# A nanobody interface with a stress-response A/B barrel protein

The target was a bacterial stress-response A/B barrel domain-containing protein.

Target sequence: MRYICALLLASLLAGCATTQTKQPPKENAMIVHSVFFKLKHDKGSPAETGFLEKAAGLASIPGVGNFQVLKETSPKNHFAFGLSMEFADQAAYDGYNNHPEHVAFVQDIWLNEVEDFQEIDYVPLVK

Starting nanobody, numbered sequentially along the chain: EVQLVESGGGLVQAGGSLRLSCVASGIITDGNQMAWYRQPPGNERDWVATILNVVTKYADSVKGRFTVSRDNAKNTLYLQMNSLEPEDTATYYCWDKYRKIWGQGTLVTVSS

Modelled complex:
């Protein structure tokens, strides 16, 4: 017979301390990172598919949230594809940019295979 | 309309160094793919170096001697050129792939 003193009960008590908190949170606004791009590869080619599969691998980088590889459905511009992802804050976004997998993807794949692109980063305008 | 203006060219002896600047009249960011090219007298424009985000790439002929960098707060792209050789003599051009614009060029002459 051994004692398991589960003293977890003390955790429920006593918020006698000043709950000061209603300071607005620091600006840790979620960042939405959007990229629109056109590939050098022919539409429907194996090389096009291969690029999109490699781009999808970026989803595994720590700090990446809500990652999507997107295909344009309306002909309003010349970018056939997009990437969309989210970061909890600037530190997470910087971690993504500097991550070895991202650096290698840009150096070995993006710079060789992308014909044209634009990036736009957002924060929510309203809470 | 955004413009690119190169500066820092001039006459330098072989083995010397120069730092070129390319100032943009508009905002540049890490997402702008930018490059340096050079055109030797009587020849075609050759690629020298590219920068996108934190990634840099160089032509084999300048690896280890040239360094591309940028300061987004100053809207400026740099090319540090060390151990210059007479074969580096050219007009150097800044290229912004995002806007598809060239600078006017700055002449570098390396004397032996």
């Amino acid at each position: 017979m051994r004692y398991i003193c589960a003293l977890l009960l003390a955790s429920l008590l006593a918020g006698c301390a000043t709950t000061q908190t209603k300071q607005p949170p620091k600006e840790n606004a979620m960042i939405v990172h959007s990229v629109f791009f056109k590939l050098k590869h022919d539409k429907g080619s194996p090389a096009e598919t291969g690029f999109l599969e490699k781009a999808a691998g970026l989803a595994s980088i720590p700090g990446v949230g809500n990652f999507q590889v997107l295909k344009e459905t309306s002909p309003k511009n010349h970018f056939a594809f997009g990437l969309s992802m989210e970061f909890a804050d600037q530190a997470a976004y910087d971690g993504y940019n500097n991550h070895p997998e991202h650096v290698a993807f840009v150096q070995d794949i993006w710079l060789n295979e992308v014909e044209d692109f634009q990036e736009i980063d957002y924060v929510p305008l309203v809470k | 309309e955004v413009q690119l203006v190169e500066s820092g060219g001039g006459l330098v002896q072989a083995g010397g160094s120069l730092r070129l600047s390319c100032v943009a009249s508009g905002i540049i960011t890490d997402g702008n793919q930018m490059a340096w090219y050079r055109q030797p007298p009587g020849n075609e424009r050759d690629w020298v170096a590219t920068i996108l985000n934190v990634v840099t790439k160089y032509a084999d002929s300048v690896k280890g001697r040239f360094t591309v960098s940028r300061d987004n707060a100053k809207n400026t792209l740099y090319l540090q050129m060390n151990s210059l050789e007479p074969e580096d003599t050219a007009t150097y051009y800044c290229w912004d792939k995002y806007r598809k614009i060239w600078g006017q060029g700055t002449l570098v002459t390396v004397s032996s």

All structures described here, and every gain, loss or absence of effect, were estimated by computation rather than measured.

## CDR2 positions 52 and 53

The first round introduced N53Y into the binder's CDR2, where Asn53 lay against Asn97, in a target helix, and formed a hydrogen bond with it. Predicted binding was essentially unchanged, and the starting design remained the parent sequence. Tyr53 touched target Asn97, His102 and Glu119 and hydrogen-bonded to the glutamate, while binder Lys57 gained a hydrogen bond to target Asn112. The new contacts may only have offset the lost bond to Asn97 and the cost of fitting in a larger side chain.

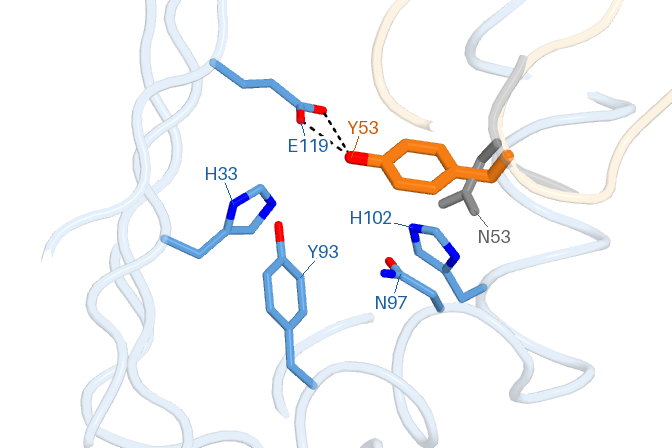
N53Y near target Asn97, His102 and Glu119, with the old side chain in gray, the new one in orange and target residues in blue. The close-ups each come from a single predicted structure, whose polar contacts are dashed; a bond that most other predictions lack is treated as absent in the text.

The second round tested L52Q. Binder Leu52 rested on a hydrophobic patch formed by the target's helical Val106 and Leu111 and by Phe117 from a strand. The mutation was predicted to impair binding severely. No reliable bound arrangement emerged, so the glutamine's contacts could not be assigned. Glutamine is close to leucine in size, but its amide needs hydrogen-bonding partners, which these nonpolar side chains presumably could not supply.

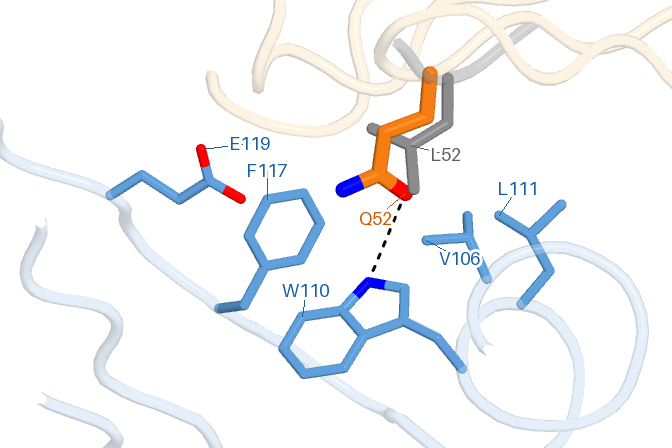
L52Q with target Val106, Trp110, Leu111 and Phe117.

In the third round, N53P replaced the binder asparagine that bonded to target Asn97. The modelled interface deteriorated sharply, and the nanobody could not be placed with confidence. Proline lacks both the side-chain amide and a backbone NH, and its ring restricts the main chain, so it may have distorted the loop immediately beside binder Leu52.

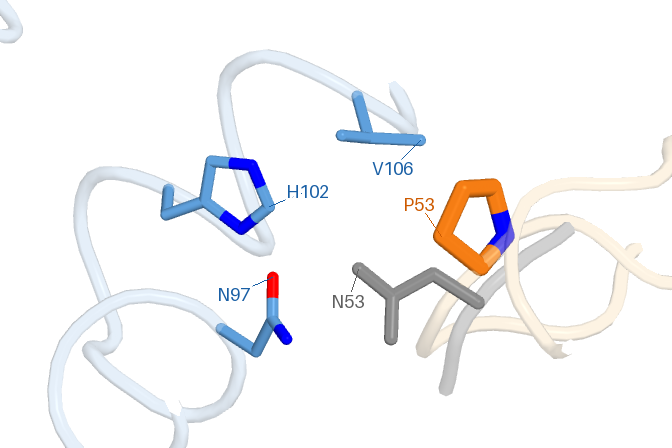
N53P superimposed on the parent's pose, beside target Asn97, His102 and Val106.

## The CDR loops along the target strand

The fourth round combined G31A in CDR1 with K97D and Y98H in CDR3. Binder Gly31 grazed target Phe117 and Glu119, binder Lys97 hydrogen-bonded to the backbone of target Glu115, and binder Tyr98 leaned on target Gln118. Predicted binding was greatly reduced, with no dependable model of the complex. Aspartate cannot donate the lysine's hydrogen bond and might have been repelled by the target's acidic Glu115 and Asp116, although its effect could not be separated from those of the other mutations.

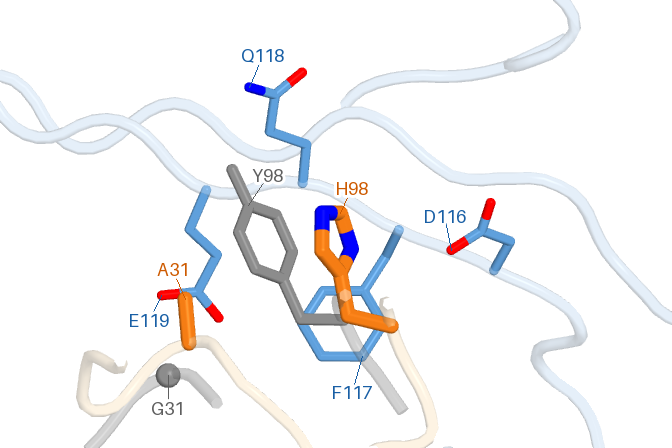
Y98H and G31A alongside target Asp116, Phe117, Gln118 and Glu119.

G31P, K57I and Y98R followed in the fifth round. Besides altering binder Gly31 and Tyr98 again, this set replaced Lys57, which lay across target Gln107 and Leu111. Together the mutations were predicted to impair binding heavily, and the starting design was kept. The bound position was too uncertain to interpret. A constrained CDR1, the loss of the lysine's long reach and the removal of the tyrosine ring were all possible contributors.

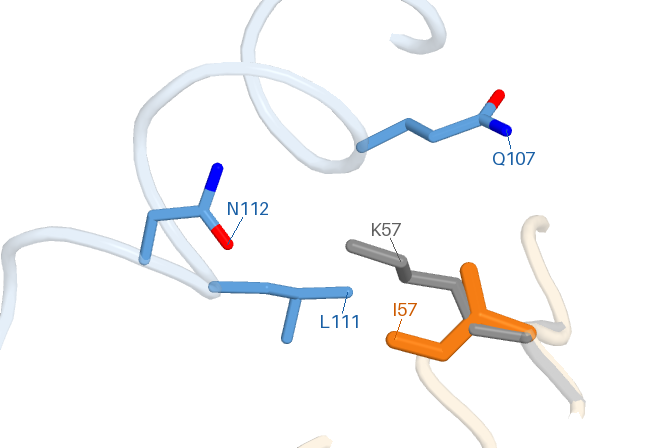
K57I overlaid on the parent's pose, with target Gln107, Leu111 and Asn112.

The sixth round brought together D30N, N53F and Y98R. Binder Asp30 had no persistent contact with the target, whereas Asn53 bonded to target Asn97 and Tyr98 touched target Gln118. Predicted binding was improved, and this triple mutant became the parent sequence. Phe53 settled against target His102, Val106 and Glu119, while neither Asn30 nor Arg98 engaged the target steadily. The ring's packing offered one explanation, and a more positive binder facing an acidic strand offered another, but no mutation could be credited alone. Arg98, also present in the fifth round, was evidently acceptable in this company.

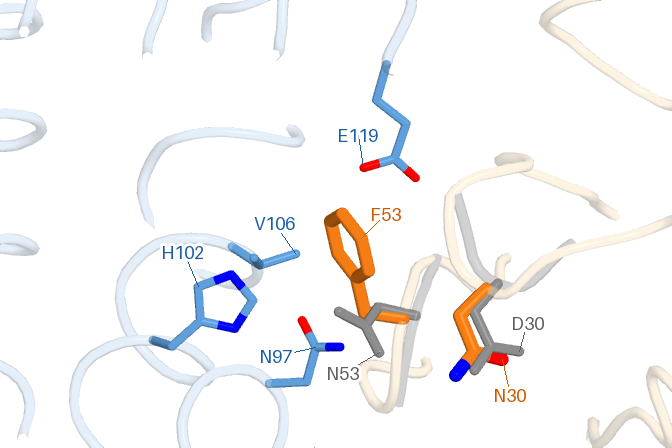
N53F and D30N, shown with target Asn97, His102, Val106 and Glu119.

In the seventh round, F53H exchanged the phenyl ring lying against target His102, Val106 and Glu119 for an imidazole. The modelled interface improved, and His53 joined Asn30 and Arg98 in the parent sequence. The histidine both touched and hydrogen-bonded to target Glu119, and binder Thr50 came into contact with target Leu111. A compact polar ring probably suited the neighbouring carboxylate better than a nonpolar one. Tyrosine had also bonded to Glu119 without a net gain, albeit in the starting background, which suggested that size and geometry mattered as well as the bond.

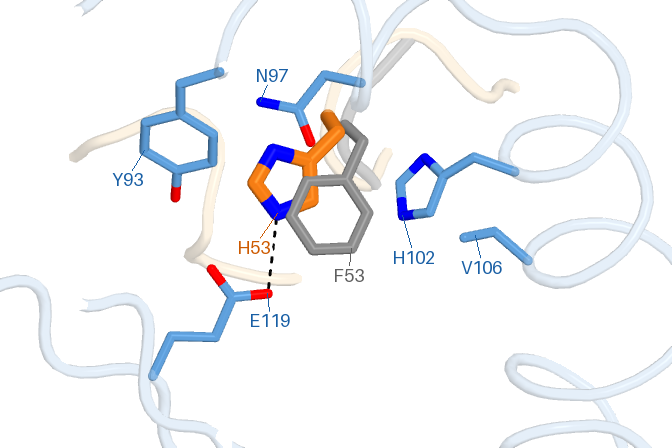
F53H among target Tyr93, Asn97, His102, Val106 and Glu119.

The eighth round applied T50I, V55P and R98Y. Binder Thr50 touched target Leu111, Val55 sat against the target's helical Val103, Val106 and Gln107, and Arg98 only skimmed target Gln118. A large reduction in predicted binding followed, and no credible complex was obtained. Because tyrosine at position 98 had been accommodated in the starting design, suspicion fell more on the CDR2 mutations: proline could have reshaped the loop, and isoleucine could have crowded its neighbours.

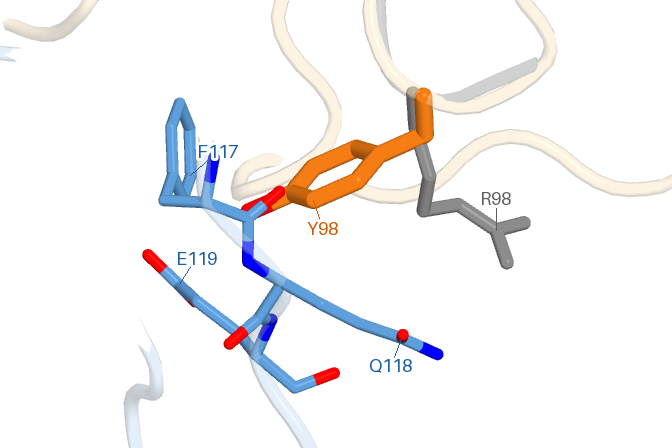
R98Y placed on the parent's pose, next to target Phe117, Gln118 and Glu119.

The ninth round comprised G31S, H53N and K97L. These affected the binder glycine at the edge of target Phe117 and Glu119, the histidine bonded to Glu119, and the lysine bonded to the target backbone at Glu115. The modelled interface deteriorated greatly, leaving the binder's placement unresolved. H53N restored the starting residue, and leucine has no side-chain donor, so the loss of polar anchors at separate points on the strand was a plausible cause. A contribution from Ser31 could not be excluded.

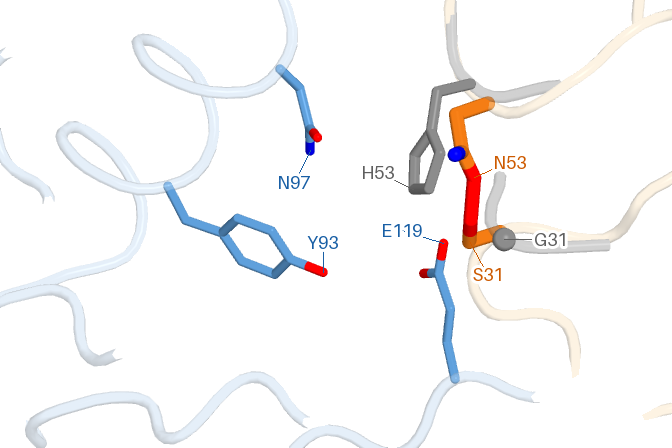
H53N and G31S mapped onto the parent's pose, with target Tyr93, Asn97 and Glu119.

## The hydrophobic patch and its rim

In the tenth round, L52I was accompanied by K97N and R98K. Binder Leu52 spanned target Val106, Leu111 and Phe117, Lys97 held the backbone of target Glu115, and Arg98 made marginal contact with target Gln118. The combination was predicted to impair binding strongly. Ile52 retained only Phe117, the new asparagine merely brushed that same residue, and Lys98 found no lasting partner. Binder Thr56 gained a backbone hydrogen bond to target Gln107, which did not compensate. Isoleucine branches closer to the main chain than leucine and may have covered the patch less well, but the bond to Glu115 was lost at the same time, and either loss could have dominated.

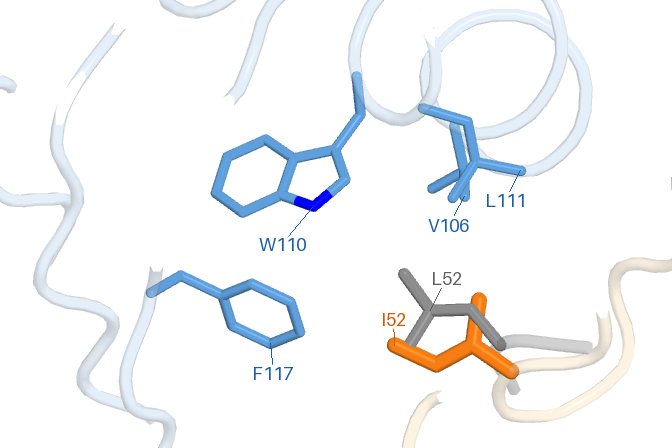
L52I facing target Val106, Trp110, Leu111 and Phe117.

The eleventh round examined V55T alone, at the binder valine that contacted target Val103, Val106 and Gln107. Predicted binding was reduced. Thr55 kept Val106 and Gln107 but lost Val103, while binder Val54 picked up a contact with target Asn98. Threonine has nearly the shape of valine, with a hydroxyl in place of a methyl group, so the result pointed to a preference for nonpolar surface against this helix.

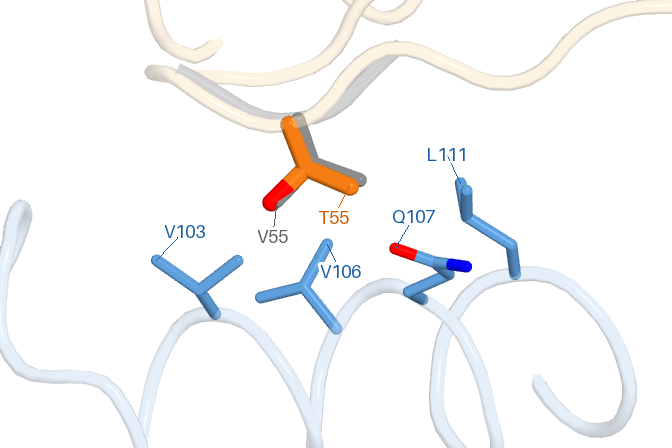
V55T beside target Val103, Val106, Gln107 and Leu111.

In the twelfth round, G31K added a long cationic side chain where the binder's glycine had only lightly touched target Phe117 and Glu119. The modelled interface deteriorated. Lys31 nevertheless lay against target Glu119 and Asp121 and formed a salt bridge with the aspartate, so the contacts did not explain the outcome. CDR1 may have depended on backbone angles that glycine adopts more readily than other residues.

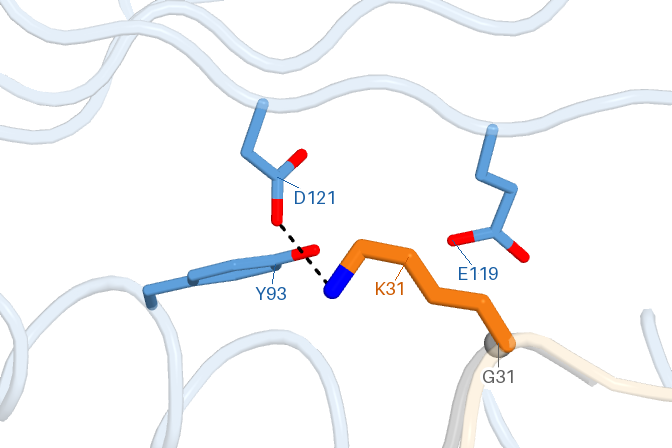
G31K with target Tyr93, Glu119 and Asp121.

The thirteenth round tried G31W at the same glycine, on the fringe of target Phe117 and Glu119. This mutation was also predicted to impair binding. Trp31 made no sustained contact with the target, although the backbone hydrogen bond between binder Thr56 and target Gln107 reappeared. That such different side chains were both unfavorable supported the inference that glycine served the loop's conformation.

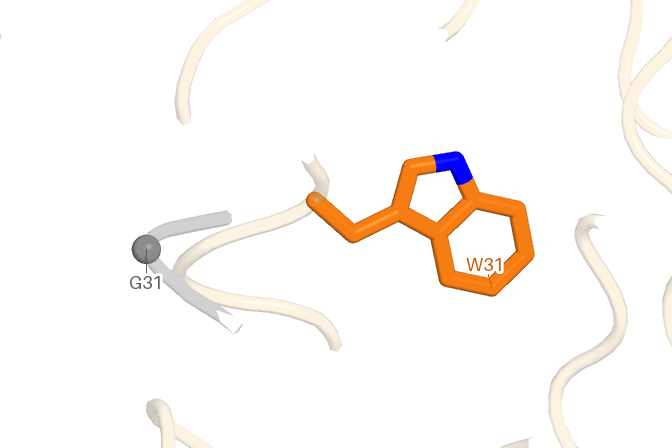
G31W with the parent binder superimposed on the new pose, and no target residue near enough to be drawn.

The fourteenth round grouped Q33R, L52F and V54I. Binder Gln33 shared target Leu111 and Phe117 with Leu52, which also reached target Val106, while Val54 lay at the margin of target Asn97, Asn98 and Val103. Predicted binding was much reduced, and the complex could not be modelled reliably. Every mutation enlarged a side chain, and arginine also brought charge to the hydrophobic patch, making crowding or charge burial reasonable but unproven explanations.

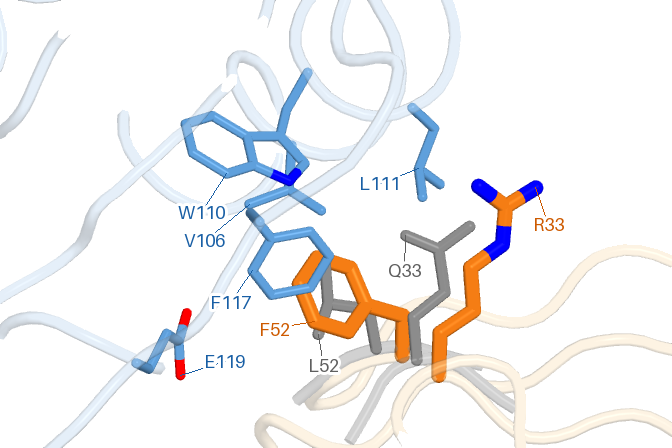
L52F and Q33R near target Val106, Trp110, Leu111 and Phe117.

In the fifteenth round, H53G removed the binder ring that touched and hydrogen-bonded to target Glu119. The result was a reduction in predicted binding. Gly53 had no stable contact with the target, consistent with a direct contribution from the imidazole, and the added flexibility may also have loosened CDR2.

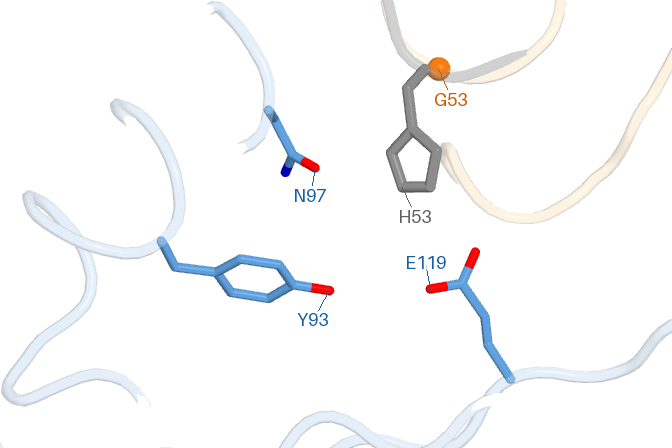
H53G with target Tyr93, Asn97 and Glu119.

The sixteenth round introduced T50D, at the binder threonine adjoining target Leu111. The modelled interface deteriorated, and the parent sequence was retained. Asp50 scarcely reached Leu111. Binder Lys97 shifted its hydrogen bond from the backbone of target Glu115 to that of Val114, and binder Thr56 gained a backbone hydrogen bond to target Gln107. A carboxylate is costly to remove from water and was probably a poor neighbour for the leucine.

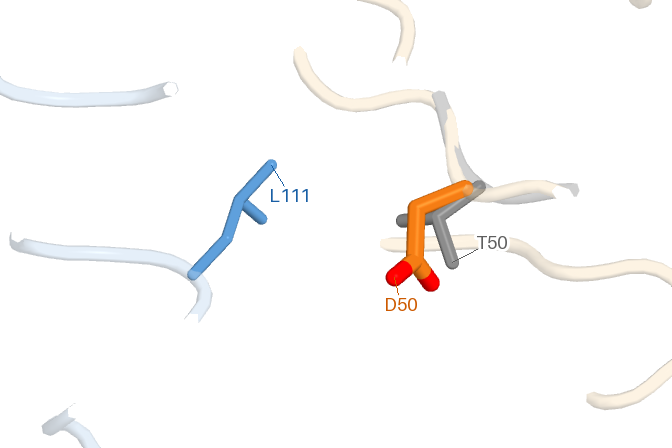
T50D next to target Leu111.

## The interface as a whole

The best design came from the seventh round and differed from the start by D30N, N53H and Y98R. Its predicted binding was greatly improved over that of the starting nanobody, although the interface was modelled with only moderate confidence.

Final sequence: EVQLVESGGGLVQAGGSLRLSCVASGIITNGNQMAWYRQPPGNERDWVATILHVVTKYADSVKGRFTVSRDNAKNTLYLQMNSLEPEDTATYYCWDKRRKIWGQGTLVTVSS

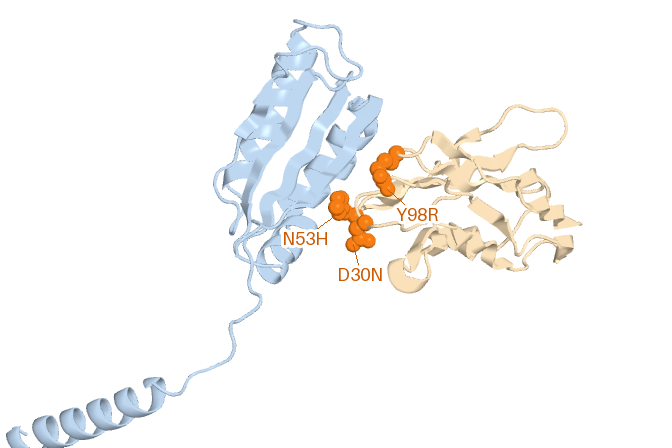
The whole final complex, with the target in pale blue, the binder in pale orange and the side chains changed by D30N, N53H and Y98R as orange spheres.

The predictions favored closely fitting, uncharged side chains over target Val103, Val106, Leu111 and Phe117. Binder Leu52 and Val55 supplied the nonpolar cover, and each was preferred to a polar residue of similar size. Gln33 and Thr50 completed the packing, with threonine preferred to aspartate at position 50.

Around this patch, the models favored polar anchors. The best supported was a compact hydrogen-bonding ring, His53, facing target Glu119. Binder Lys57 lay on target Leu111 and bonded to Asn112 and the Gln107 backbone, Lys97 bonded to the backbone of target Glu115, and Lys100 formed a salt bridge with target Asp116. These lysines appeared worth keeping, though none was mutated alone. Asn30 and Arg98 made little or no contact, and their separate value remained unknown.

The predictions also favored keeping glycine at binder position 31, even over a residue that added a salt bridge. They argued against proline or glycine at position 53, added polarity or negative charge over the hydrophobic patch, and, less certainly, combinations that enlarged the side chains there or removed Lys57 or Lys97.